Antibody Fv variants against large ribosomal subunit protein uL29

Target, uL29: MKAEELRKLTDDELKDKLTELKKKLMNLRFQNAVGGLEKPSEIKATKRDIARILTILRERELSKAGGE

Starting Fv: VH: EVQLVQSGAEVKKPGSSVKVSCKASGGSFIESYYSWVRQAPGQGLEWMGGIIPNSGYLNYAQKFQGRVTITADESTSTAYMELSSLRSEDTAVYYCARWNIGTISDLSFTPSWGQGTLVTVSS VL: NFMLTQPHSVSESPGKTVTISCTRSSGSIGRKGLYWYQQRPGSAPTTVIYRGDKLPSGVPDRFSGSIDSSSNSASLTISGLKTEDEADYYCQSYDSSTDHLVFGGGTKLTVL

Computed backbone of the complex, before any changes:
């Protein structure tokens, strides 16, 4: 999911997405450890999306603090 | 180098239940897959089910569905397997095995095995 | 689930080479979810091959694994057999349709 699309989401929607992606990441890690991955790059893509969400949430938190 | 220490041997009557523990040390408990495998005397390895603690991931072999309950307690770093309605055919050594799923190093692809727990169901 | 079929027993003399087969009944056998375990009498299993052909640290390189897609099978090969290699050997694979682990029936290796 592109960063532009993620930035349109509310904080609550981003937190829900973050929870879903963390569960997805754990399942992908399980499949990698005990079975073959059909799309081994999915782990990297999922980690990237998690990092993007965390960055957006942190930016919004800092903007609220600096903007009053 | 995760170490798995299982609870001691048990003797049970038919119709009762047994709960075997598997305590993990030396690694992350919640970034792990714990598998339960049994071996009847003179027989091969038989997969029973597995759990990823703190994830909602729980899976049972069809043969044991309805009789087996696998749980995990993060506070004690312990996985459990409970088998109910015991029969003489359930006499076996019960093993836990752990995969590290939190890293992609060579160690994450090599399961650690507990020492095994002998459960004897008297006929 | 699919089945993994192994020979019940194999035997060979010290110093020779033995191969233990593991044939998958349906669906394609893959190396990434394929493990080989050694179990000596009275002991828990230990991993000798992971991901079809990889050796864990401490496992001698006379152990090797391979996949043959045409026969839908995996093989464990032990060269330079030693008496300490006498054990039961199990293959294990992953069934992606059920997320179940599947073990082969096991092979007793005798070194005479």
């Amino acid at each position: 999911m592109k960063a532009e699309e993620l930035r349109k989401l509310t904080d609550d929607e981003l937190k829900d997405k973050l929870t879903e992606l963390k569960k997805k990441l754990m399942n992908l890690r399980f499949q990698n450890a005990v079975g073959g991955l059909e799309k081994p790059s999915e782990i990297k893509a999922t980690k990237r999306d998690i990092a993007r969400i965390l960055t957006i949430l942190r930016e919004r938190e800092l903007s609220k603090a600096g903007g009053e | 180098e995760v170490q798995l220490v299982q609870s001691g041997a048990e003797v049970k009557k038919p119709g009762s239940s047994v709960k075997v523990s598997c305590k993990a040390s030396g690694g992350s408990f919640i970034e792990s897959y714990y598998s339960w495998v049994r071996q009847a005397p003179g027989q091969g390895l038989e997969w029973m089910g597995g759990i990823i603690p703190n994830s909602g991931y729980l899976n049972y072999a069809q043969k044991f569905q309805g009789r087996v309950t696998i749980t995990a307690d993060e506070s004690t770093s312990t996985a459990y397997m409970e088998l109910s309605s015991l029969r003489s055919e359930d006499t076996a050594v019960y093993y836990c095995a752990r995969w590290n799923i939190g890293t992609i190093s060579d160690l994450s692809f090599t399961p650690s095995w507990g020492q095994g727990t002998l459960v004897t169901v008297s006929s | 689930n699919f089945m993994l079929t192994q020979p019940h027993s194999v035997s060979e003399s010290p110093g020779k080479t033995v191969t233990i087969s593991c044939t998958r009944s349906s669906g394609s056998i893959g190396r990434k979810g394929l493990y080989w375990y050694q179990q000596r009498p009275g002991s828990a299993p230990t991993t000798v091959i992971y991901r079809g052909d990889k050796l864990p640290s401490g496992v001698p390189d006379r152990f090797s694994g391979s996949i043959d897609s045409s026969s839908n099978s995996a093989s464990l090969t032990i060269s330079g057999l030693k008496t300490e290699d006498e054990a039961d050997y199990y293959c294990q694979s992953y069934d992606s349709s059920t997320d179940h682990l599947v073990f082969g029936g096991g092979t007793k290796l005798t070194v005479l």

Residues were numbered sequentially along each chain, not by an antibody scheme. All structures and binding outcomes were computed, not measured.

The site was a helical stretch of the target and the loop after it. Heavy-chain Tyr33, Ile52, Tyr57 and Ile101 and light-chain Tyr94 and Asp99 surrounded target Phe30, with the two isoleucines also reaching target Met26. Light-chain Tyr35 and Arg51 hydrogen-bonded to the target backbone at Ala33 and Asn32, respectively. Each variant was built on, and compared with, the best design so far, called the incumbent.

Heavy-chain Asn100Phe with light-chain Lys32Gln left computed binding about level. Heavy-chain residue 100, in CDR-H3, only grazed target Ala33 in either form, while the CDR-L1 glutamine kept the contact with target Gly36 and added Leu37. Heavy-chain Glu31 gained a salt bridge to target Arg29, and light-chain Gly33 a backbone hydrogen bond to target Gly35, but heavy-chain Ile101 lost its packing against target Phe30. These changes may have offset each other, and the starting design stayed.

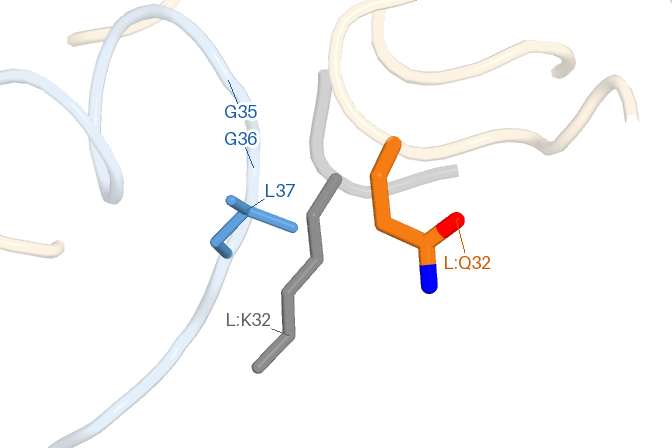
Light-chain Lys32Gln beside target Gly35, Gly36 and Leu37, with the old side chain gray, the new one orange and target residues blue. Only one of the repeated predictions is pictured each time, with dashes for its possible hydrogen bonds; a bond that most other predictions lack is treated as absent in the text.

With light-chain Gly33His and Arg51Glu, predicted binding was weaker. The CDR-L1 glycine had lain at the edge of target Val34, Gly35 and Gly36, and the CDR-L2 arginine had bonded to the backbone of target Asn32. The variant could not be placed reliably. Histidine may have crowded the loop, and glutamate cannot replace arginine as a hydrogen-bond donor, but neither swap was tested alone.

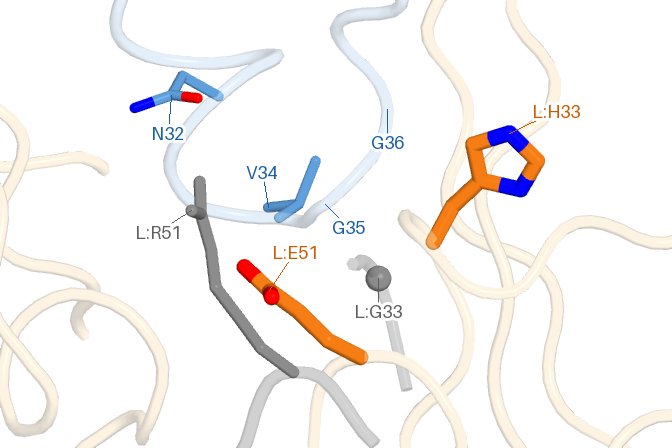
Light-chain Gly33His and Arg51Glu with target Asn32, Val34, Gly35 and Gly36.

Light-chain Arg51Leu with Tyr94Arg scored below the incumbent. Leucine could not make the bond to target Asn32, and in CDR-L3 a flexible, charged side chain replaced a ring that had rested on target Phe30 and Gly35. Either loss could have mattered, since the new geometry was uncertain.

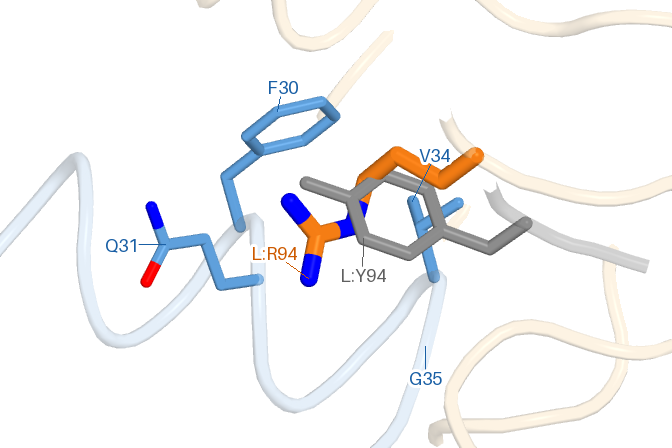
Light-chain Tyr94Arg with target Phe30, Gln31, Val34 and Gly35.

Computed binding went down with light-chain Asp99Ile. This CDR-L3 aspartate had touched target Phe30, which might seem to invite a hydrophobic replacement. No dependable model of the new complex emerged, however, and the contacts did not explain the decline.

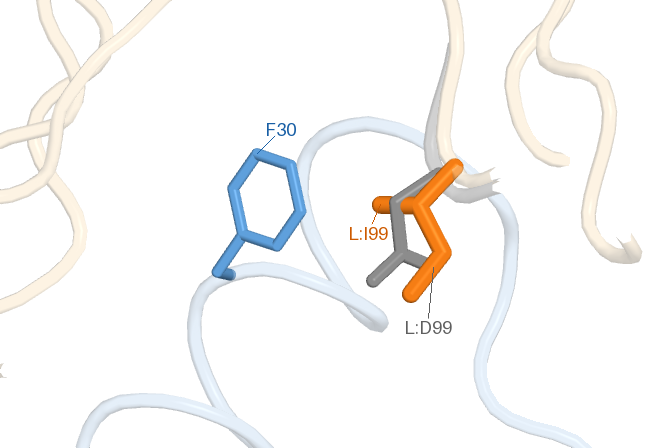
Light-chain Asp99Ile beside target Phe30.

The heavy-chain Ile101Asp variant was predicted to bind more weakly. The CDR-H3 isoleucine had nestled against target Met26, Arg29 and Phe30. Where the aspartate would sit was unclear, but burying a charge on this largely nonpolar patch probably cost more than the nearby arginine could repay.

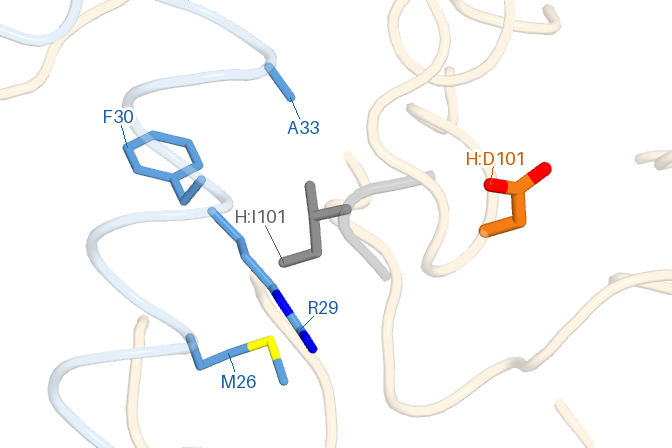
Heavy-chain Ile101Asp, laid onto the earlier design's pose, with target Met26, Arg29, Phe30 and Ala33.

With heavy-chain Ile104Asp, computed binding went up. The isoleucine, also in CDR-H3, had made no consistent target contact, whereas the aspartate formed salt bridges with target Arg29 and Lys47. A carboxylate apparently suited this position because it met complementary charges without sacrificing packing against the target. This variant became the incumbent.

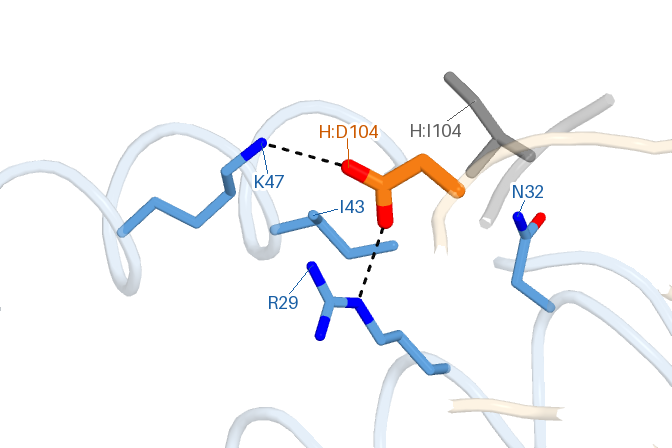
Heavy-chain Ile104Asp with target Arg29, Asn32, Ile43 and Lys47.

Heavy-chain Trp99Arg with light-chain Tyr94Asn made no appreciable difference to predicted binding. The CDR-H3 tryptophan had pressed against target Val34, while the arginine merely brushed it and Ala33. The asparagine kept the tyrosine's contacts with target Val34 and Gly35 and added a hydrogen bond to the Val34 backbone, perhaps compensating. Neither swap was kept.

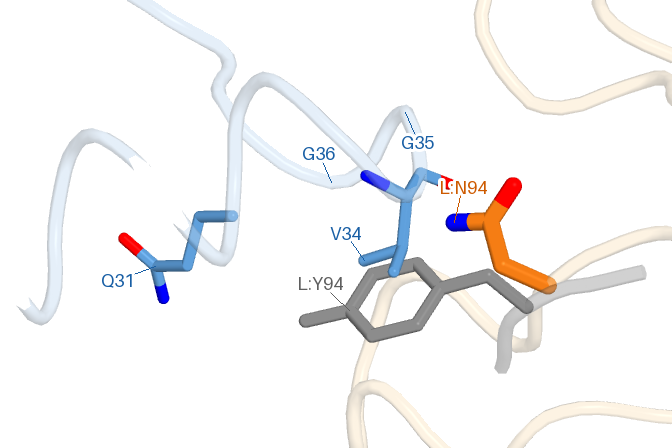
Light-chain Tyr94Asn with target Gln31, Val34, Gly35 and Gly36.

The heavy-chain Ile101Leu variant was predicted to bind more tightly. Leucine stayed against target Arg29 and Phe30 and, in this model, gave up Met26, while its backbone gained a hydrogen bond to Arg29. Moving the side-chain branch away from the backbone may have let the loop settle while keeping the position hydrophobic. The swap was carried forward.

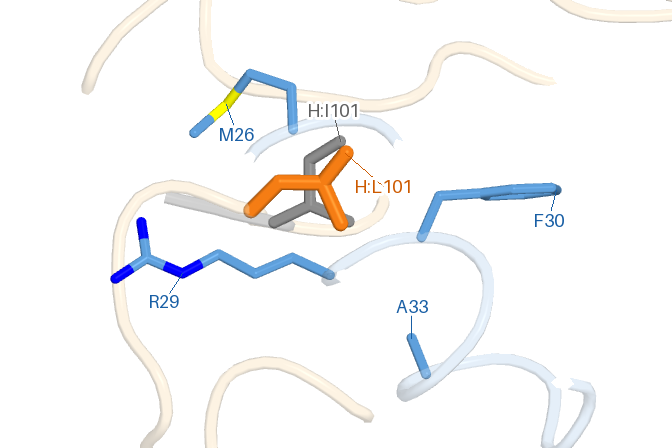
Heavy-chain Ile101Leu with target Met26, Arg29, Phe30 and Ala33.

Heavy-chain Glu31Asp with Tyr33Leu scored far below the incumbent. These CDR-H1 positions still touched target Met26 and Phe30, respectively, but heavy-chain Ser55 lost its packing against target Lys23, and light-chain Tyr94 against target Gly36. A shorter acid or the loss of an aromatic partner for Phe30 may have shifted the fit, although the contacts did not account for so large a drop.

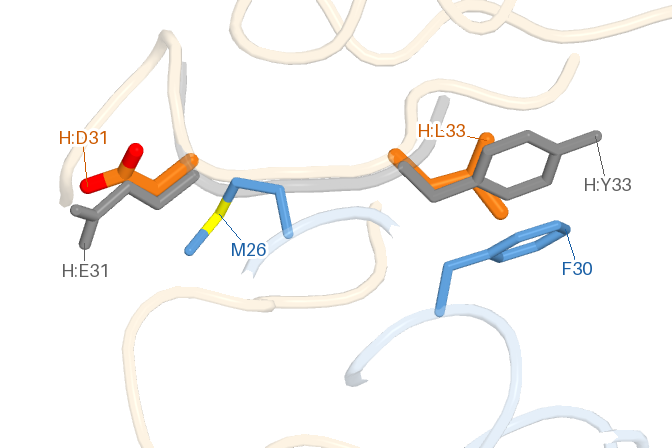
Heavy-chain Glu31Asp and Tyr33Leu with target Met26 and Phe30.

Predicted binding was stronger with heavy-chain Asn54Leu and Thr103Ser. In CDR-H2, leucine kept the asparagine's contact with target Met26 and extended to Lys22, whose long aliphatic stem can suit a nonpolar neighbor. Heavy-chain residue 103 only skimmed target Arg29 before and after. Light-chain Arg51 gained a hydrogen bond to target Asn32, while light-chain Tyr94 left target Phe30. The contacts pointed toward the leucine, but its effect was not isolated. Both swaps entered the incumbent.

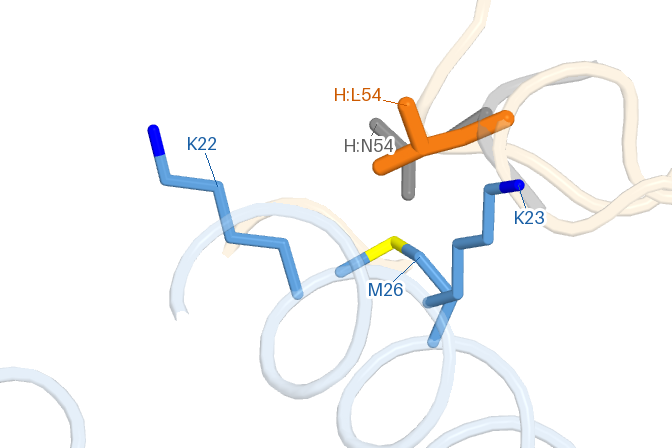
Heavy-chain Asn54Leu with target Lys22, Lys23 and Met26.

Heavy-chain Ser55Thr was expected to hurt binding. The CDR-H2 serine had touched target Lys23 and hydrogen-bonded to Asn27. Threonine touched target Lys23 and Met26 but lacked that bond. Heavy-chain Ile52 also lost target Met26, although light-chain Lys32 gained target Gly35. The added methyl group plausibly kept the hydroxyl from aligning with its partner.

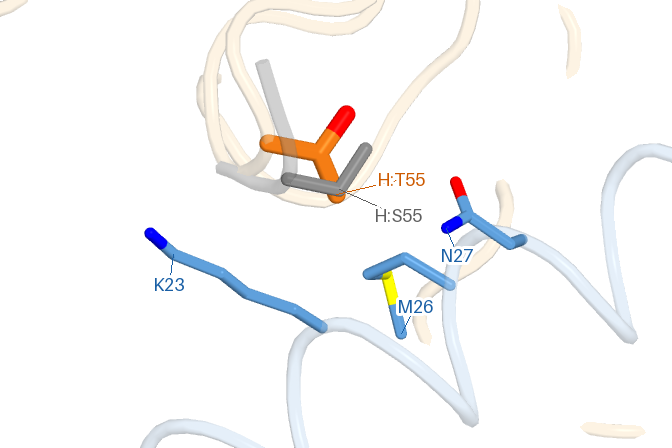
Heavy-chain Ser55Thr with target Lys23, Met26 and Asn27.

Heavy-chain Leu54Phe with Phe109Tyr sent computed binding down. The new phenylalanine added target Lys23 to the leucine's contacts. The CDR-H3 tyrosine stayed on target Ala33 and traded packing against Asn32 for a hydrogen bond to it, and the backbone of heavy-chain Gly102 bonded to target Arg29. Light-chain Arg51, however, lost a hydrogen bond to target Asn32. The tyrosine may have competed for that partner, though the bulkier residue at heavy-chain position 54 could also have been responsible.

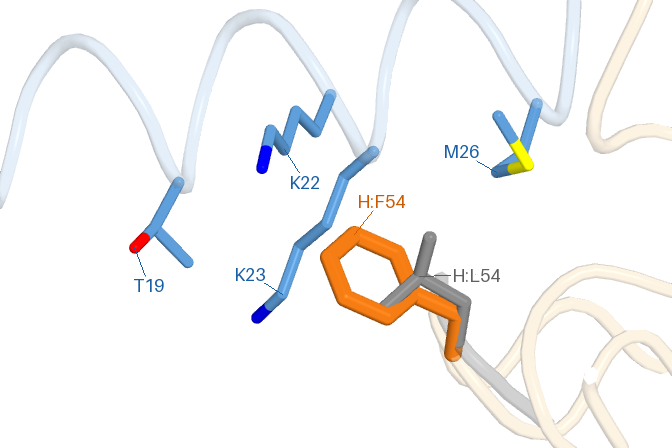
Heavy-chain Leu54Phe with target Thr19, Lys22, Lys23 and Met26.

The variant carrying heavy-chain Asp104Leu and Ser108Ile was predicted to bind more weakly. Leucine forfeited the salt bridges to target Arg29 and Lys47 and scarcely reached the arginine. The CDR-H3 isoleucine lay against target Arg29 and Ala33, where serine had made no lasting contact. Heavy-chain Ile52 lost target Met26, and light-chain Arg51 its bond to the backbone of target Asn32. The new packing seemed a poor substitute for the lost interactions.

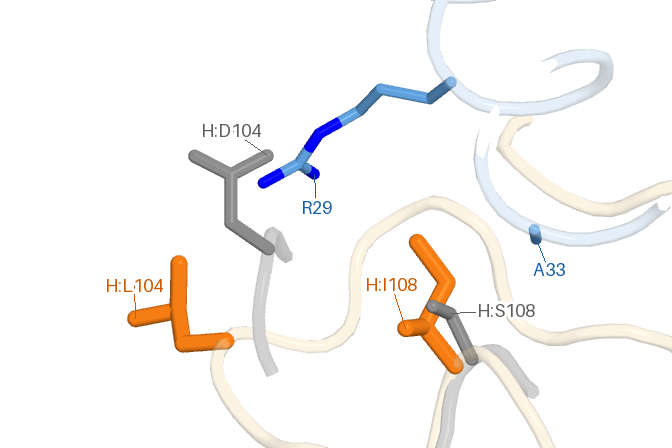
Heavy-chain Asp104Leu and Ser108Ile with target Arg29 and Ala33, the old binder laid onto the new pose.

Heavy-chain Tyr57Leu scored about even with the incumbent and was not adopted. The CDR-H2 ring had leaned on target Phe30, whereas leucine made only glancing contact with it and Asn27, and heavy-chain Phe109 lost target Asn32. This tyrosine's contact therefore appeared to contribute little.

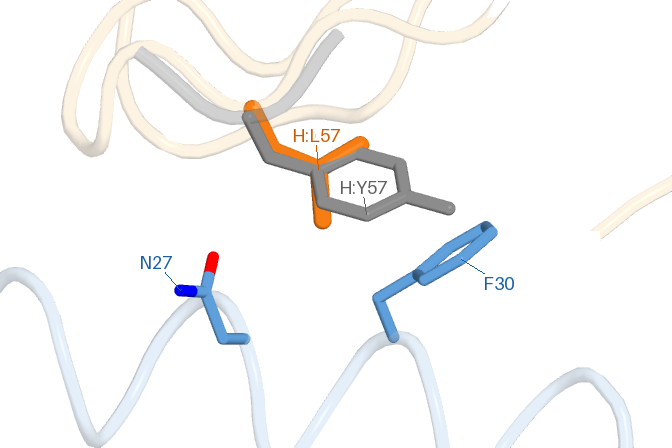
Heavy-chain Tyr57Leu with target Asn27 and Phe30.

With heavy-chain Ser55Lys, computed binding went down sharply. Lysine lay against target Asn27 without the serine's hydrogen bond or its contact with target Lys23. Heavy-chain Ile52 again lost target Met26, and light-chain Arg51 the backbone of target Asn32, although light-chain Tyr94 regained target Phe30. A long, positive side chain probably fitted badly in a confined spot near target lysines.

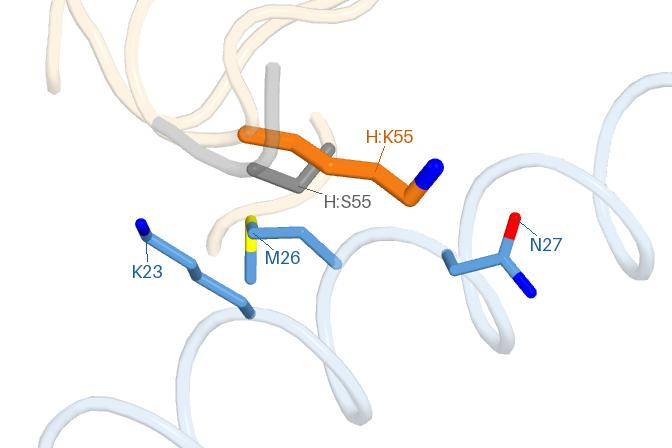
Heavy-chain Ser55Lys with target Lys23, Met26 and Asn27.

The best design overall carried heavy-chain Asn54Leu, Ile101Leu, Thr103Ser and Ile104Asp, with the light chain unchanged. It scored far above the start, and its interface was predicted with confidence.

Final Fv: VH: EVQLVQSGAEVKKPGSSVKVSCKASGGSFIESYYSWVRQAPGQGLEWMGGIIPLSGYLNYAQKFQGRVTITADESTSTAYMELSSLRSEDTAVYYCARWNLGSDSDLSFTPSWGQGTLVTVSS VL: NFMLTQPHSVSESPGKTVTISCTRSSGSIGRKGLYWYQQRPGSAPTTVIYRGDKLPSGVPDRFSGSIDSSSNSASLTISGLKTEDEADYYCQSYDSSTDHLVFGGGTKLTVL

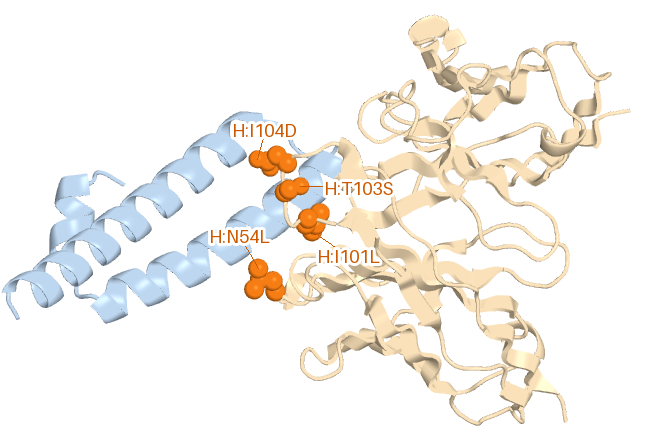
The whole final complex, with the target pale blue, the binder pale orange and side chains that differ from the start as orange spheres.

The predictions favored a binder that covered target Met26 and Phe30 with hydrophobic side chains and met the surrounding polar groups with matching partners. The clearest preferences, from single swaps, were in the heavy chain: leucine at 101, aspartate at 104 to pair with target Arg29 and Lys47, and a small serine at 55 to bond with target Asn27. Paired swaps gave less direct support for heavy-chain Glu31, Tyr33, Leu54 and Phe109, and for light-chain Arg51 as a hydrogen-bond donor to target Asn32. Heavy-chain positions 57 and 99 and light-chain position 94 tolerated at least one alternative.

The predictions disfavored aspartate at heavy-chain 101, threonine or lysine at heavy-chain 55, isoleucine at light-chain 99, and pairs of swaps that removed heavy-chain Tyr33, heavy-chain Asp104 or light-chain Arg51. Extra packing was generally a poor trade when it came at the expense of an existing hydrogen bond or salt bridge.